Side-chain replacements in a minibinder for cysteine desulfurase

The target was a Lactobacillales protein annotated as a cysteine desulfurase, possibly a single domain of it.

Target sequence: MAFTQTATLKNSNHVYRVSPTVKGYTLRDNGFVETKAGNFQLIRSLDDLVVGHRGLKLKVSVDKAMKQLKISTTTKDGLQTVQLYGNEKNAYAIEKLEFILEGLVERGVLEEV

Starting binder, a helical design of 76 residues: DLDNLEFVLNDLEDNFSDEEAKNFKERMRRNPGFFDEEDIRMLERVLAEKEYKKQMALLRKLLAKLRRKIRERRAQ

Predicted starting complex, target first:
Amino acid sequence: MAFTQTATLKNSNHVYRVSPTVKGYTLRDNGFVETKAGNFQLIRSLDDLVVGHRGLKLKVSVDKAMKQLKISTTTKDGLQTVQLYGNEKNAYAIEKLEFILEGLVERGVLEEV
Amino acid sequence: DLDNLEFVLNDLEDNFSDEEAKNFKERMRRNPGFFDEEDIRMLERVLAEKEYKKQMALLRKLLAKLRRKIRERRAQ
């Protein structure tokens, strides 16, 4: 998966882009950390306290120019992509993921396209 | 699968962290049918290098090798 101007998760109907007005402090204020390559990454757990602790994670990466992004969902070690949408066992993870992404839209990090 | 491996290689390149690289080393050890000892040694050199520019250069060398192996496997 490469950086692109828009990103969507497989079988999701939500499409996102980096907000054209975003600033570096906006990313840092929303939990993004600068990587060694100069990109920015947010990692968030999608675990449910009640049902289980599968270690599912949301990864959002923004390139150093703040123009392109990647969005992925993975296992705990970050090495295996997981398809969330289309499996009812992932309903909580999907709800949590959408709350996180909607919050990033509200705070001016992302835009929904 | 090879698509997921390509995801991992891109993630290591764009968002390198010691933790993810160590996790990847463990995956390499569990899959000797694809990863040889040289691959593991190259990753160990990446992890040992403290200077950012040298570390990323070593990483890209390993990634280029692994991407060639992926292309060869897909051509089968």

The target's site comprised strands bearing K59, K70 and several neutral polar residues, together with loops that included K36 and the stretch from K76 to T81. Nothing was measured: all structures and effects on binding were computed. Each mutant was made from, and compared with, the best design so far, called the baseline. Residues below belong to the binder unless assigned to the target.

1. The N15→D mutant was predicted to engage the target far less strongly than the baseline did. N15, in a loop, had rested against target T35 and Q41 and hydrogen-bonded to target S61. The mutant could not be placed reliably. Aspartate preserves asparagine's shape, so its charge or its inability to donate a hydrogen bond was the likely cost.

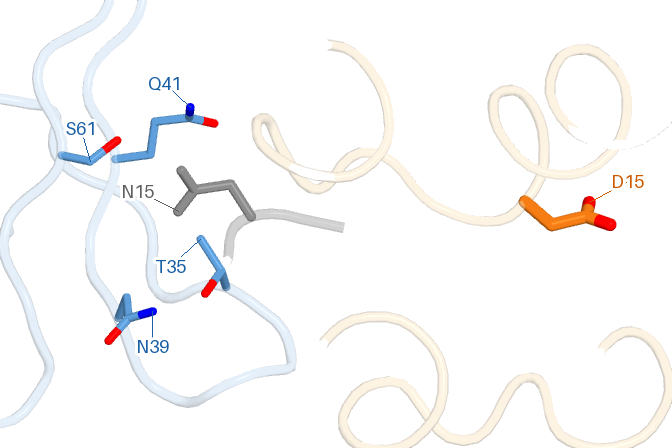
N15→D laid onto the baseline pose, with the old side chain gray, the new one orange, and target T35, N39, Q41 and S61 blue. In every panel, a dashed line is a polar contact in that particular model; a bond that most other predictions lack is treated as absent in the text.

2. Upon N10→S, the modelled complex formed far less readily. N10, in helix 1, had only grazed target M1 and K70, and such marginal contacts did not explain why the mutant lacked a dependable binding arrangement.

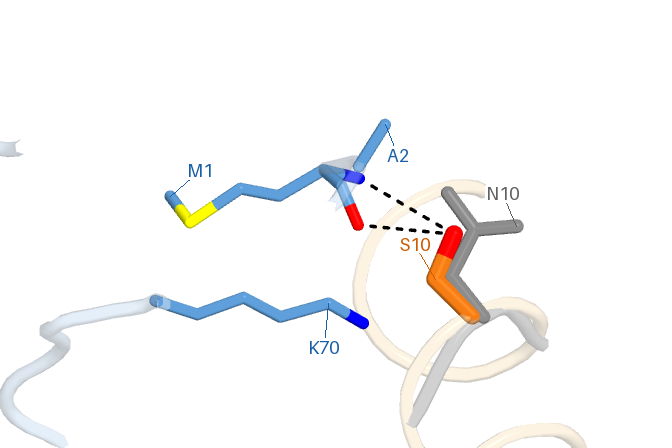
N10→S beside target M1, A2 and K70.

3. F24→Y was predicted to make a much looser binder. F24, in helix 2, had scarcely reached target L79, and the mutant's position was uncertain. The added hydroxyl may have disturbed the binder's own packing, but the contacts gave no clear cause.

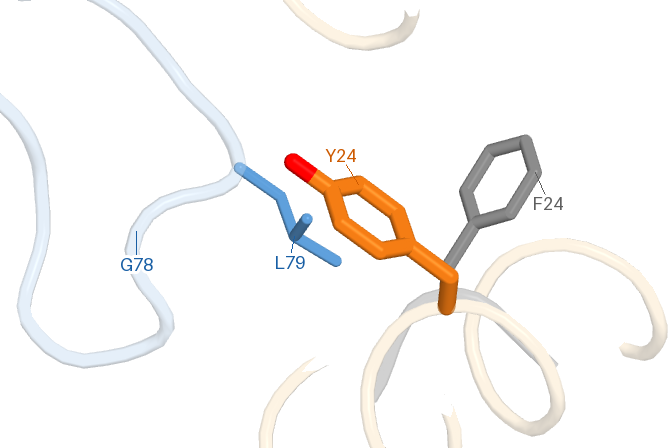
F24→Y laid onto the baseline pose, near target G78 and L79.

4. With E51→D swapped in, the design ended up a stronger predicted binder and became the baseline. Neither side chain at this loop position touched the target consistently. Any benefit was presumably indirect, perhaps through the shape of the loop preceding helix 4.

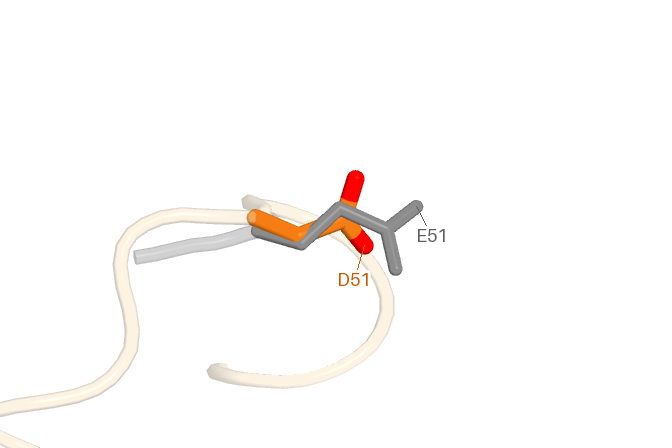
E51→D, with no target residue close enough to draw.

5. Computed binding strength for E20→D was far lower than for the baseline. E20, in helix 2, had formed a salt bridge with target K59, whereas the mutant found no convincing fit. Aspartate keeps the charge but is one methylene shorter, suggesting that it could not span the gap.

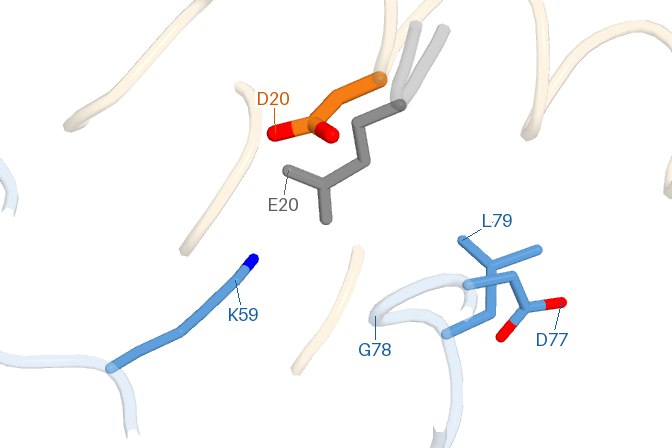
E20→D near target K59, D77, G78 and L79.

6. When introduced into the binder, R27→Y impaired predicted binding. R27, in helix 2, had both lain against target L79 and hydrogen-bonded to its backbone. Tyrosine kept only the packing, probably because its rigid ring could not position a donor as arginine had. N4 also lost its hydrogen bond to target Q80, and N23 its packing against target D77 and L79.

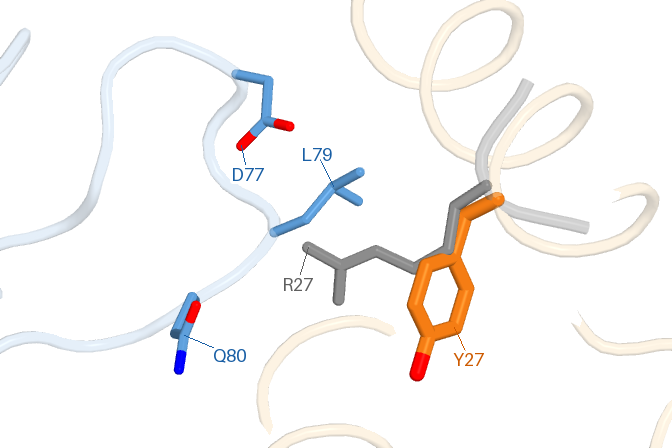
R27→Y beside target D77, L79 and Q80.

7. The mutant combining N4→H and D18→E was predicted to engage the target much less strongly than the baseline. N4, in helix 1, had hydrogen-bonded to the backbone of target L79 and T81 and the side chains of target Q80 and T81. D18, in helix 2, had paired with target K36. No reliable complex emerged. Histidine might have fitted the amide's network poorly, but neither replacement could be blamed separately.

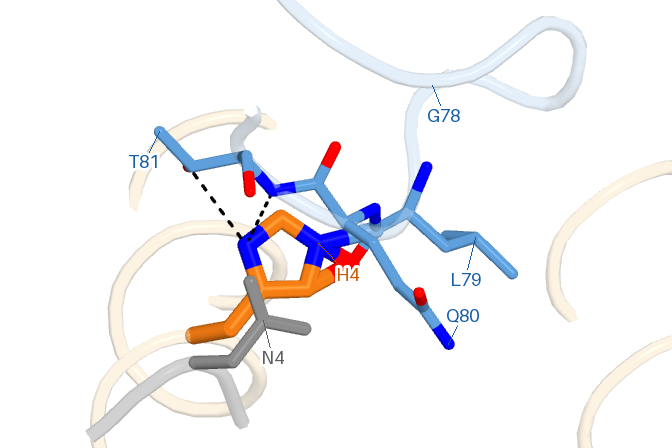
N4→H beside target G78, L79, Q80 and T81.

8. Upon D11→E, the complex was predicted to form more readily, and the replacement joined D51 in the baseline. D11, in helix 1, had made a salt bridge with target K59 alone, while glutamate bridged both target K59 and K70. Its extra methylene apparently brought the charge within reach of both lysines. D14 also gained packing against target K70, and E20 a salt bridge with target K57.

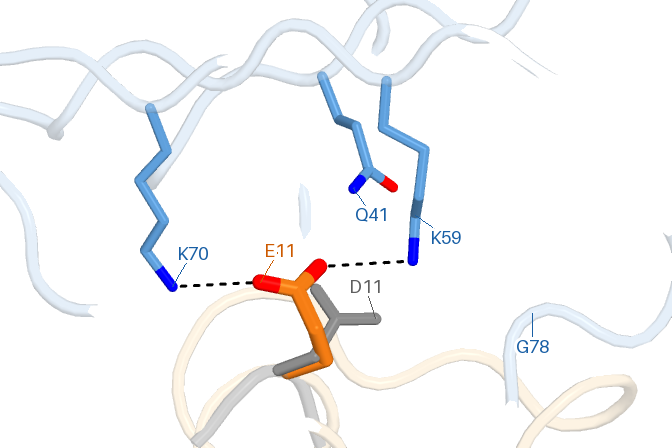
D11→E near target Q41, K59 and K70.

9. Together, F7→L and E20→H were expected to make a far looser binder. F7, in helix 1, had covered target S72, T74 and T81, and E20 had paired with target K57 and K59. The mutant had no well-defined placement. Leucine offers less flat surface and histidine lacks the negative charge, so either or both could have been responsible.

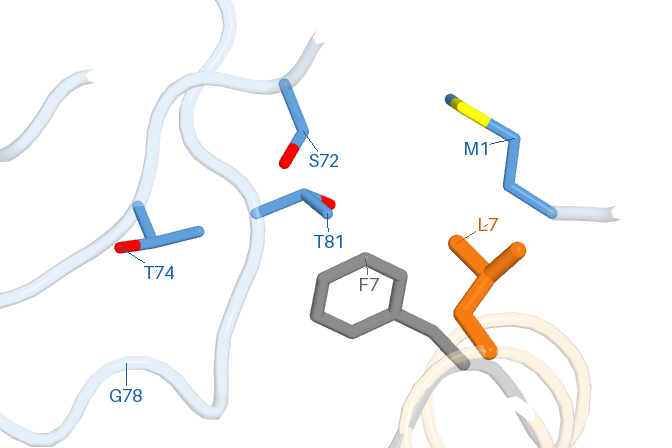
F7→L beside target S72, T74 and T81.

10. With E20→D swapped into the baseline that now carried E11, the design ended up a weaker predicted binder. The salt bridges from position 20 to target K57 and K59 disappeared, leaving only glancing contact with target K59, D77 and L79. N4 also lost its hydrogen bond to target Q80. Again, the shorter acid seemed to lack reach.

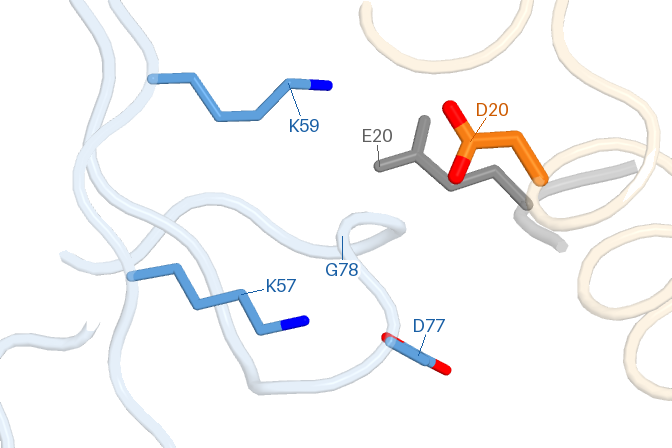
E20→D near target K57, K59 and D77.

11. Computed binding strength for N23→R was about level with the baseline, and the replacement was not kept. Like asparagine, arginine at this helix 2 position packed against target D77 and hydrogen-bonded to its backbone. Its packing with target L79 lapsed, as did the bridge from E20 to target K57, at little apparent net cost.

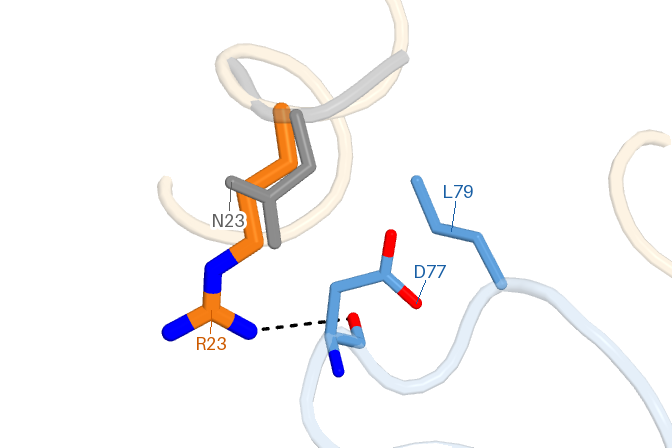
N23→R beside target D77 and L79.

12. When introduced together, E20→Y and N23→R improved predicted binding, and both entered the baseline. Position 20 exchanged its salt bridges with target K57 and K59 for packing against target G78 and L79 and a hydrogen bond to the backbone of that glycine. R23 retained asparagine's contacts with target D77 and L79, and N15 gained a hydrogen bond to target Q41. Glycine leaves its backbone accessible, which plausibly suited a flat ring tipped with a hydroxyl. Since N23→R alone had changed little, tyrosine probably drove the gain, although it may have needed the arginine beside it.

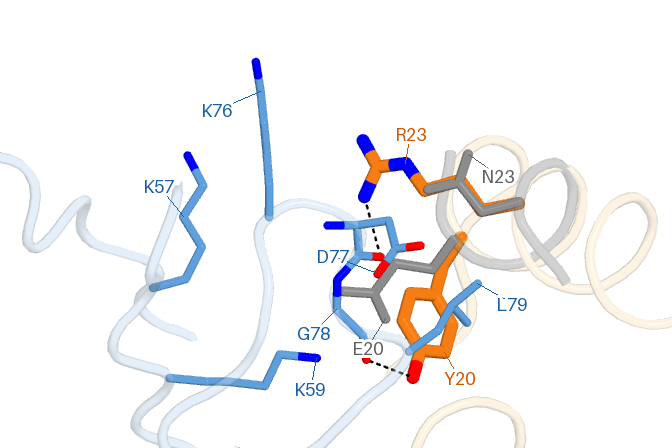
E20→Y and N23→R near target K57, K59, D77, G78 and L79.

13. The N15→F mutant was modelled as engaging the target far less strongly than the baseline. N15 had fitted against target T35 and Q41 while hydrogen-bonding to target Q41 and S61. The mutant gave no trustworthy arrangement, probably because a bulky ring crowded this polar spot and could replace neither bond.

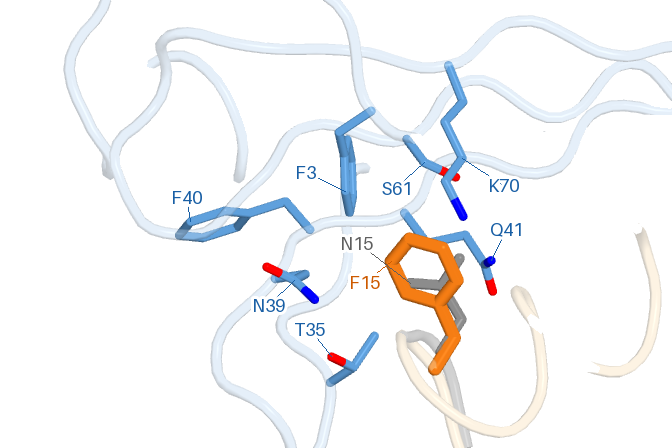
N15→F among target T35, N39, Q41 and S61.

14. Upon N10→S in the current baseline, the modelled complex formed about as readily, and N10 was retained. Asparagine by now hydrogen-bonded to the backbone of target M1. Serine kept that bond, packed against the same residue and added a hydrogen bond to target K70, without evident benefit. The contrast with mutant 2 suggested that a replacement's effect depended on the surrounding sequence.

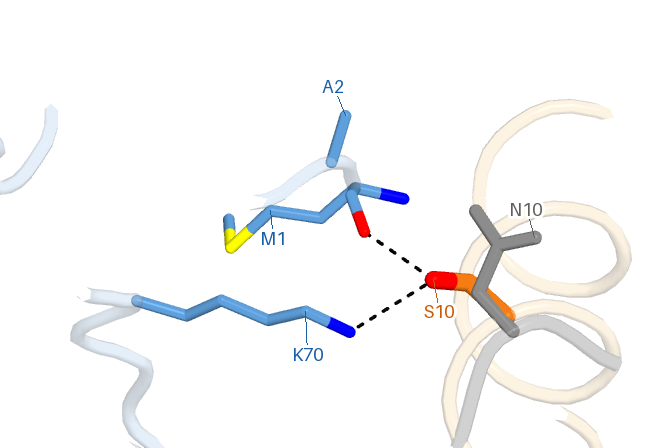
N10→S near target M1, A2 and K70.

15. F16→I was predicted to make a much looser binder. Both side chains at this loop position lay against target K36, but three hydrogen bonds vanished elsewhere: N4 to target Q80, N15 to target Q41, and Y52 to the backbone of target K36. The β-branched isoleucine may have altered the loop and thus the seating of the binder.

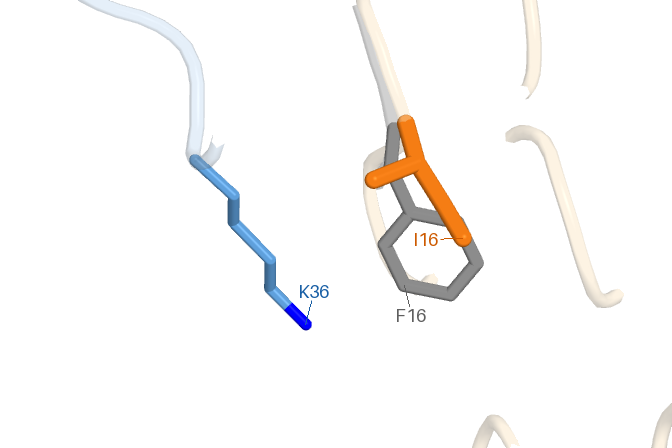
F16→I beside target K36.

16. With V8→Y swapped in, the design ended up a far weaker predicted binder. V8, in helix 1, had made a hydrophobic contact with target L79. The mutant could not be positioned with confidence, suggesting too little room for a large ring there.

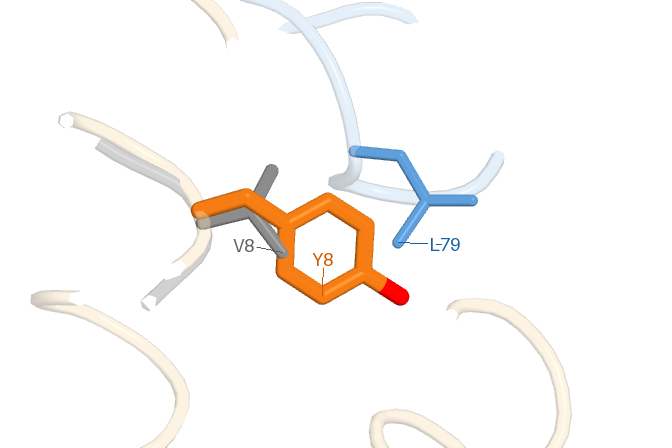
V8→Y beside target L79.

17. Computed binding strength for Q55→D was much lower than for the baseline. The hydrogen bond from Q55, in helix 4, to target K36 became a salt bridge, and M56 gained packing against that lysine. However, N4 lost its hydrogen bond to target Q80, and R23 its packing with target L79. The shorter side chain may have drawn the binder toward one edge of the site at the other's expense.

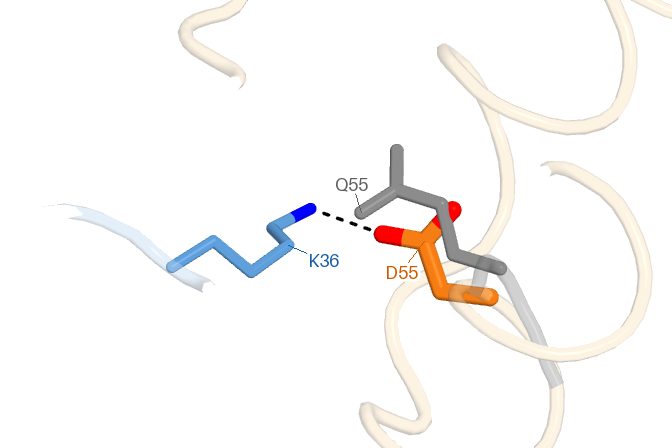
Q55→D beside target K36.

18. When introduced together, N15→D and L47→M impaired predicted binding. D15 kept the contacts with target T35 and S61 but lost those with target Q41. The hydrogen bond from N4 to target Q80 and the packing of F16 against target K36 also disappeared. Position 47, in helix 3, made no persistent target contact before or after. Aspartate was the likelier cause, given mutant 1, but methionine's effect was not isolated.

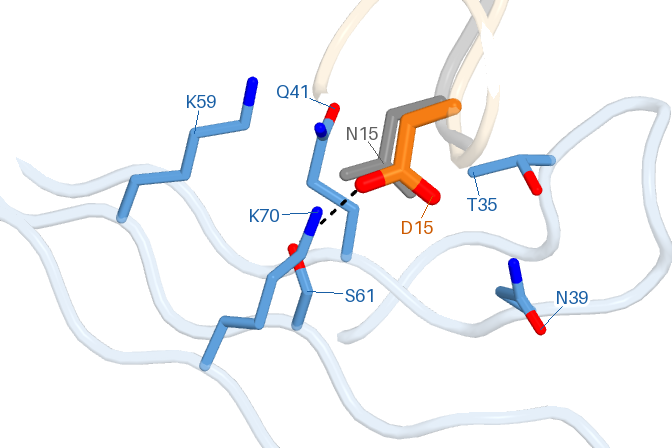
N15→D among target T35, Q41 and S61.

19. The R27→I mutant was predicted to engage the target far less strongly than the baseline. Isoleucine touched target L79 as arginine had, but R23 no longer packed there, and N4 lost its hydrogen bonds to target Q80 and the backbone of target L79. As with mutant 6, the losses suggested that the long, flexible arginine supported neighboring contacts along this loop.

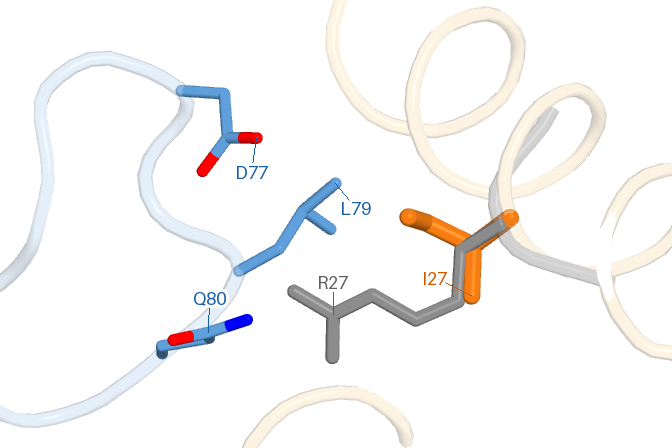
R27→I beside target D77, L79 and Q80.

The best design overall was mutant 12, which carried D11→E, E20→Y, N23→R and E51→D and was predicted to bind far better than the starting design.

Final sequence: DLDNLEFVLNELEDNFSDEYAKRFKERMRRNPGFFDEEDIRMLERVLAEKDYKKQMALLRKLLAKLRRKIRERRAQ

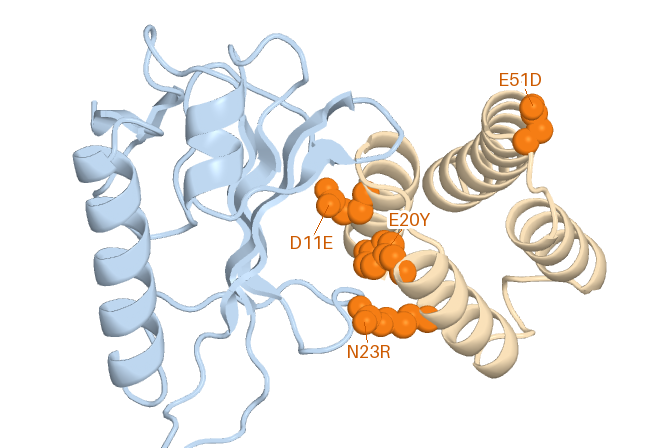
The final complex, with the target pale blue, the binder pale orange and the side chains that differ from the start as orange spheres.

Over the target's strands, the predictions favored acids able to reach the lysines: E11 bridging target K59 and K70, with D14 also pairing with the latter. Nearby, the best design laid aromatic F7 across target S72, T74 and T81, and kept a small neutral amide, N15, at target Q41 and S61.

Along the target loop from D77 to T81, the predictions favored backbone hydrogen bonds combined with packing around target L79. These came from the amide of N4, compact V8, the ring and hydroxyl of Y20, and R23 and R27. At the other edge, F16, D18, Y52 and Q55 surrounded target K36. Aspartate was preferred at position 51, away from the interface.

The predictions disfavored shortening to aspartate at positions 20 and 55, bulky rings at 8 and 15, an acid at 15, isoleucine at 16 or 27, and tyrosine at 24 or 27. They favored preserving contacts across the whole site over gaining a salt bridge at one edge.